# Designing a minibinder for a fungal Sm domain

The target is an Sm domain-containing protein from Fungi incertae sedis.

Target sequence: MGITDISKVNLLRSYLNFKARIEISDGRIFIGTFVCIDKQKNIILAQAEEHRQDEQRLVGLVMIPGIHLVKVETEDLDLYT

Starting minibinder: NSEKEVSVKEFVKIFKEELKKNKDEGLIVVIEVEKGKVRVQLDSYKSEITYKIKESGDKELIRKVLKAMAEFNEN

Predicted starting complex, target first:
């Protein structure tokens, strides 16, 4: 049930414009509006916050390759655990 | 310094080259907008490079970045 499954990519598109919290492999956490996912596993968040351990900044858009995803949470359900 | 200033057109060329270099590991792309001023950060496994975008506002940049990524991933 990984994010790389094409059918799961299509399911994720139904959650466009929901808030998402994404943890990536380098320990950063991004919180923003889920704008897009493509069939090559890239996730795009808009109006996002980037959190490094004890630092944070507001960013307009972030694109995250799927191979870096550790945890993806949306307002309605966890897509990764 | 860590911030080169480039046009949207120039950045898209750089972005496509960086996608090719980082095909296996991918790139994390962070676009920051503050009062119309746009900066784009490209994170690879080796480096973190930030570009300042000459044009104000981020709509053309985002559209072209999304298009470039989609085209790269289809081929």
């Amino acid at each position: 049930m990984g994010i790389t499954d094409i059918s799961k990519v299509n399911l994720l598109r139904s959650y466009l414009n929901f808030k998402a919290r994404i943890e990536i492999s380098d320990g950063r956490i991004f919180i923003g509006t889920f704008v897009c996912i493509d069939k090559q596993k890239n996730i795009i968040l808009a109006q996002a916050e980037e959190h490094r351990q004890d630092e944070q900044r507001l960013v307009g858009l972030v694109m995250i390759p799927g191979i870096h995803l550790v945890k993806v949470e949306t307002e309605d359900l966890d897509l990764y655990t | 310094n860590s911030e080169k200033e480039v046009s949207v057109k120039e950045f898209v060329k750089i972005f496509k080259e960086e996608l090719k270099k980082n095909k296996d590991e991918g790139l994390i792309v962070v676009i920051e907008v503050e009062k119309g001023k746009v900066r784009v950060q490209l994170d690879s496994y080796k480096s973190e490079i930030t570009y300042k975008i000459k044009e104000s506002g981020d709509k053309e940049l985002i559209r072209k970045v999304l298009k470039a990524m989609a085209e790269f991933n289809e081929n």

All structures and binding effects here are computed, not measured, and may be mistaken.

## The first strand and the loop before it

Problem: Binder Ile28, in the first strand, has no assignable contacts because the starting design cannot be placed reliably. Is predicted binding tighter, looser or the same with I28Y?

Solution: Looser, by prediction. The pose remains uncertain, so contacts cannot explain why. The start stays as the baseline.

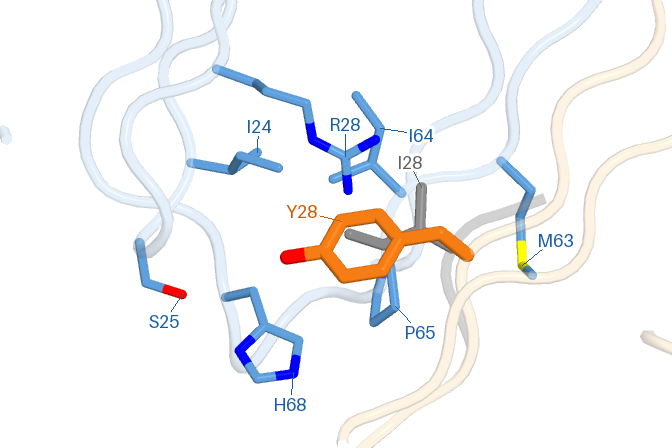
I28Y near target Ile24, Ile64 and His68, with the old side chain gray, the new one orange and target residues blue. Each close-up shows one of several predicted models, with close polar atoms joined by dashes; the text follows the consensus of the predictions, so the two can differ.

Problem: Binder Gly26, in the preceding loop, likewise has no known partners. How does G26A alter recognition of the target?

Solution: Predicted recognition improves, and a credible pose appears. Ala26 rests against target Ile24, Asp26 and His68, and its backbone hydrogen-bonds to target Arg28. The methyl group probably adds packing and restrains the loop. G26A joins the baseline.

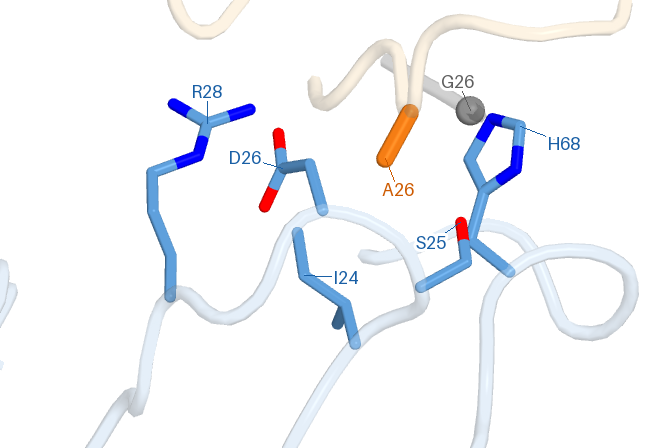
G26A with target Ile24, Asp26, Arg28 and His68.

Problem: Binder Ile28 now sits against target Phe30, Val62 and Ile64. What does I28L do to binding?

Solution: Predicted binding holds about steady. Leucine keeps those partners and adds target Ile24, while binder Asp43 and Tyr45 lose contacts with target arginines. Either aliphatic shape seems to suit this patch. Ile28 stays.

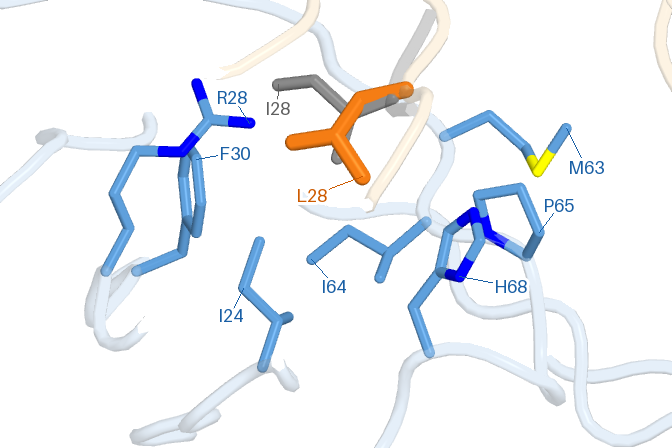
I28L with target Ile24, Phe30 and Ile64.

Problem: Further along the strand, binder Val30 touches target Val59. How would you characterise binding with V30R?

Solution: Greatly improved, in the model. Arg30 spans target Val59 and Val62, and its long hydrocarbon stem may outweigh repulsion from nearby target Arg57. Elsewhere, binder Glu48 gains a salt bridge to that arginine and Glu25 a backbone hydrogen bond to target His68, though binder Phe15 loses its packing. V30R is carried forward.

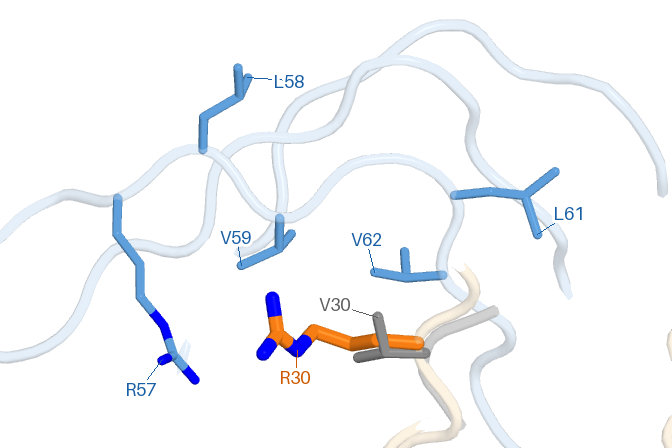
V30R with target Arg57, Val59 and Val62.

Problem: Binder Ala26 leans on target His68 and bonds through its backbone to target Arg28. Should we worry about the reversion A26G?

Solution: Yes, predicted binding worsens sharply. Glycine keeps the hydrogen bond but loses the packing, and binder Ile28 slips from target Ile24 and Val62. A more flexible loop may unsettle the strand. Ala26 stays.

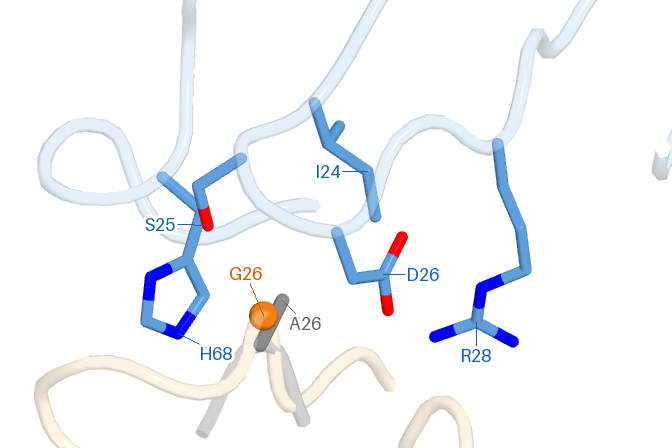
A26G with target Ile24, Arg28 and His68.

## The strand face and the second helix

Problem: In the second strand, binder Asp43 makes a salt bridge with target Arg57 and a backbone hydrogen bond to target Arg28, but lies near negative target Glu50. A colleague expects D43Y to bind more poorly than the baseline. Do you agree?

Solution: The prediction agrees, by a wide margin. Tyrosine contacts and hydrogen-bonds to target Glu50 but gives up both arginine interactions. Complementing their positive charge seems to matter more than relieving the repulsion. Asp43 stays.

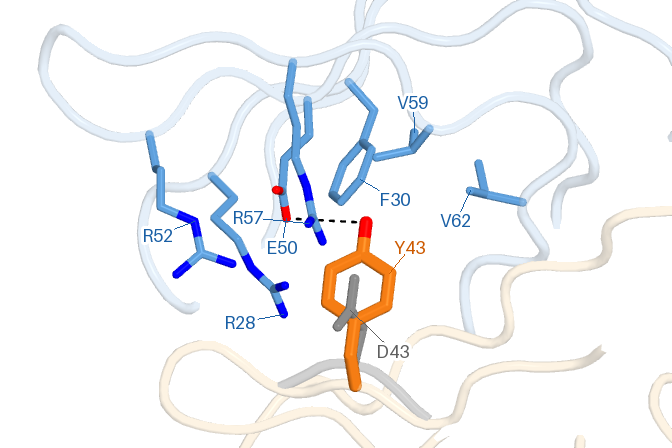
D43Y with target Arg28, Glu50 and Arg57.

Problem: Binder Arg30 covers target Val59 and Val62, close to the like charge of target Arg57. What is your verdict on R30A: tighter, looser or the same?

Solution: Much looser, as modelled. Alanine only grazes target Val59, Leu61 and Val62, and new hydrogen bonds elsewhere do not compensate. With valine also inferior, reach appears important here. Arg30 stays.

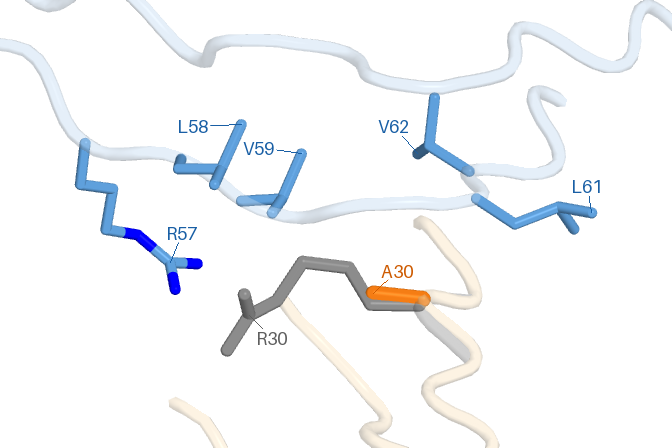
R30A with target Arg57, Val59, Leu61 and Val62.

Problem: In the second helix, binder Asn73 hydrogen-bonds to target Asn42 and touches target Gln40 and Ile67. How does N73Q change recognition?

Solution: Recognition is predicted to improve. Glutamine keeps target Asn42 and Ile67 but leaves Gln40, so the contacts do not explain the gain. Glutamine's greater liking for helices may contribute. N73Q enters the baseline.

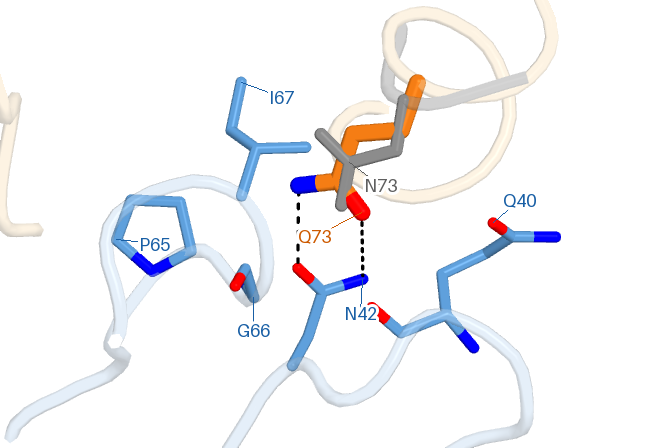
N73Q with target Gln40, Asn42 and Ile67.

Problem: Just past the second strand, binder Tyr45 lies against target Asp26 and Arg28, with a backbone hydrogen bond to target Arg52. What does the substitution Y45N do to binding?

Solution: It greatly weakens predicted binding. Asparagine retains only target Asp26, and binder Asp43 loses its hydrogen bond to target Arg28. The broad ring probably supports that arginine as a small amide cannot. Tyr45 stays.

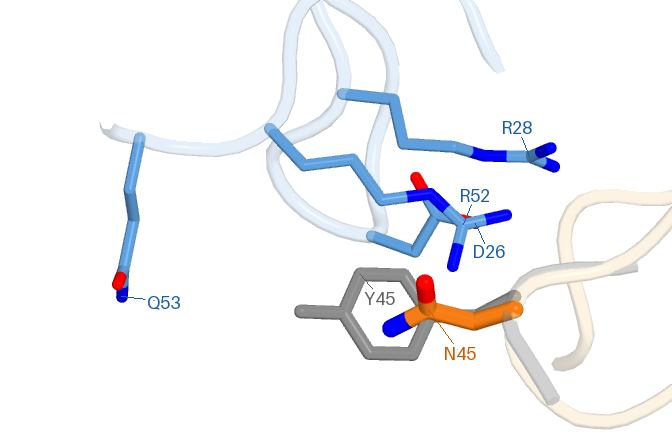
Y45N with target Asp26, Arg28 and Arg52.

## The loop beside target His68

Problem: Binder Leu27 only brushes target Pro65. How would you describe binding with L27M?

Solution: Impaired, according to the model. Methionine merely skims target Pro65 and His68, while binder Ile28 loses target Ile24 and binder Arg30 loses target Val62. Leucine may help position the strand indirectly, and it stays.

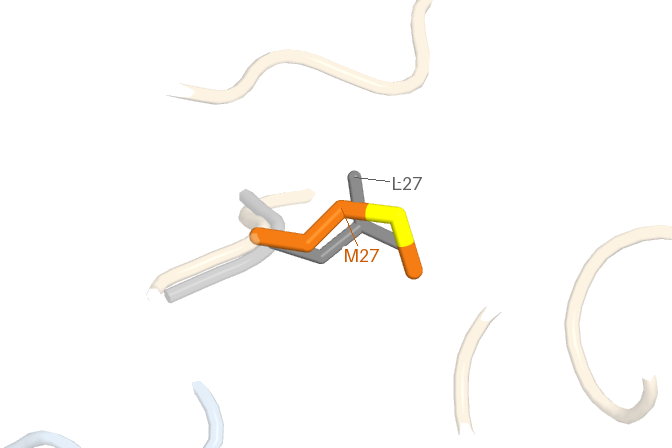
L27M, with no target residue close enough to be drawn.

Problem: Binder Asp24 makes glancing contact with target His68. Is D24A cause for concern?

Solution: Yes, binding is predicted to worsen. Alanine has no lasting target contact, and binder Ile28 again leaves target Ile24. Aspartate may help shape the loop, though the contacts cannot establish this. Asp24 stays.

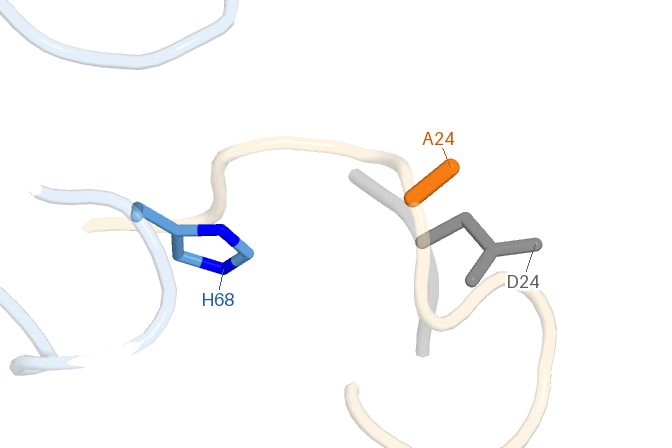
D24A with target His68.

Problem: Binder Lys23 also lies at the fringe of target His68. Is a colleague justified in thinking that the K23W design binds more poorly than the baseline?

Solution: Yes, predicted binding is far poorer, and the design can no longer be placed reliably. A bulky ring might disturb the loop, but there are no contacts to show the cause. Lys23 stays.

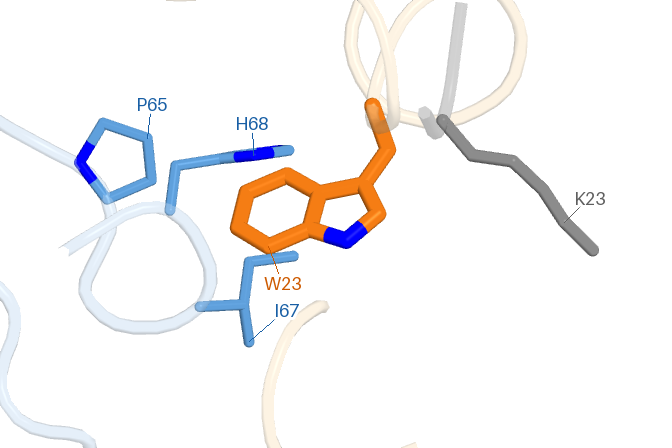
K23W with target Pro65, Ile67 and His68.

## The second helix and the start of the first strand

Problem: In the second helix, binder Ile62 nestles against target Leu61 and Met63. Does I62S make binding tighter, looser or the same?

Solution: Far looser, in the prediction. Serine scarcely reaches target Leu61 and loses Met63. A small polar group probably leaves this hydrophobic surface poorly covered. Ile62 stays.

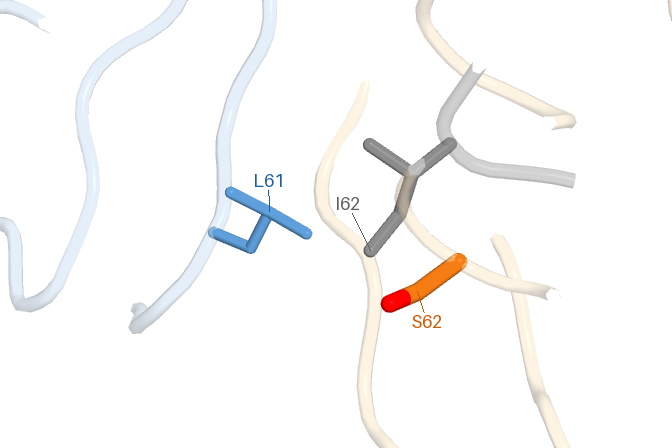
I62S with target Leu61.

Problem: Binder Ala26 contacts target His68 and, through its backbone, target Arg28. How does A26P affect recognition?

Solution: Predicted recognition is essentially unchanged. Proline keeps both interactions and adds target Ile24 and Asp26, but binder Glu25 loses its hydrogen bond to target His68. Alanine and proline both offer compact packing and more restraint than glycine, which may explain their similarity. Ala26 stays.

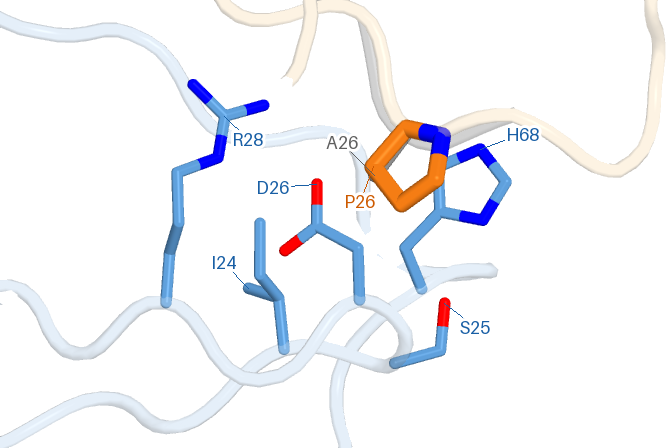
A26P with target Ile24, Asp26, Arg28 and His68.

Problem: Binder Ile28 sits among target Ile24, Phe30, Val62 and Ile64. What does I28K do to binding?

Solution: It severely weakens predicted binding, leaving no dependable pose. Burying a charge among these nonpolar residues is probably costly. Ile28 stays.

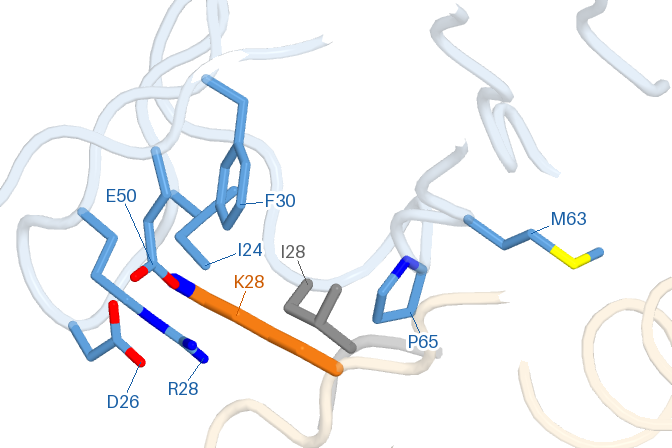
I28K with target Ile24, Arg28 and Phe30.

Problem: At the end of the second helix, binder Glu74 lightly touches target Gln40. How would you characterise binding with E74W?

Solution: Greatly impaired, as computed, even though tryptophan settles against target Gln40 and Asn42. The added contacts do not explain the loss, but a large aromatic group may suit this polar rim poorly. Glu74 stays.

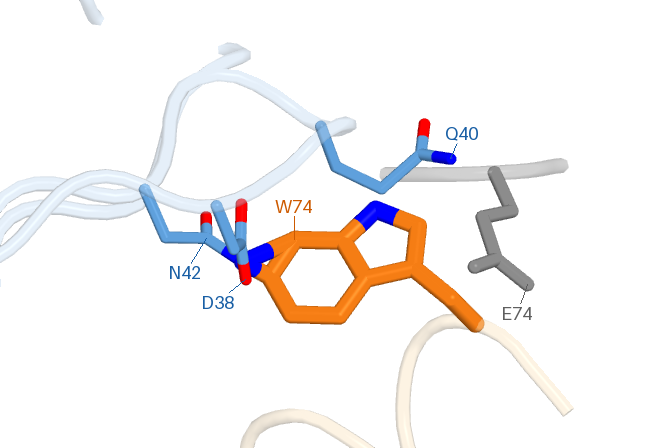
E74W with target Asp38, Gln40 and Asn42.

## The interface as a whole

The best design carries G26A+V30R+N73Q. It has a confidently modelled interface and is predicted to bind far better than the start.

Final minibinder: NSEKEVSVKEFVKIFKEELKKNKDEALIVRIEVEKGKVRVQLDSYKSEITYKIKESGDKELIRKVLKAMAEFQEN

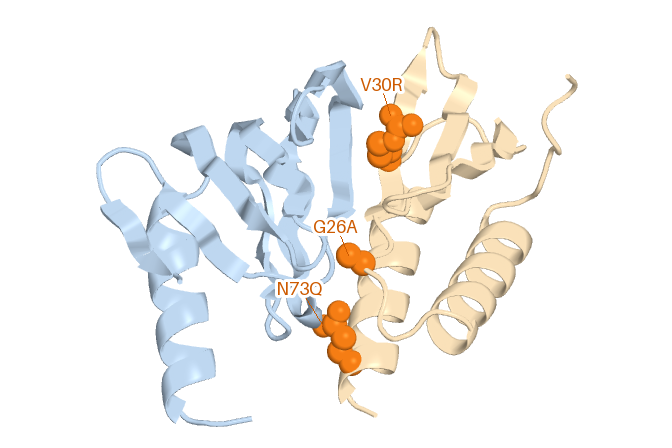
The final complex, with the target pale blue, the binder pale orange and side chains that differ from the start as orange spheres.

The predictions favor a binder whose first strand pairs with the target's, through backbone hydrogen bonds from binder Val29 to target Met63 and from binder Ile31 to target Leu61. Along this stretch they favor alanine or proline at binder position 26, isoleucine or leucine at 28 for the hydrophobic patch, and the long arginine at 30 across target Val59 and Val62.

The second helix supplies nonpolar cover. Binder Ile62, Val65, Leu66 and Met69 gather around target Met63, although only Ile62 has been varied. Binder Gln73 offers an amide to target Asn42. The target's arginines are met by acidic binder Asp43 and Glu48 and by the ring of binder Tyr45.

The predictions disfavor glycine at binder position 26, lysine at 28, shorter side chains at 30, 45 and 62, and loss of the acid at 43. Tyrosine at 28 also fares worse, though only in a background without a reliable pose. Light contact is no guarantee that a position is free to change: the models prefer binder Lys23, Asp24, Leu27 and Glu74 to their replacements, and especially disfavor tryptophan at 23 or 74.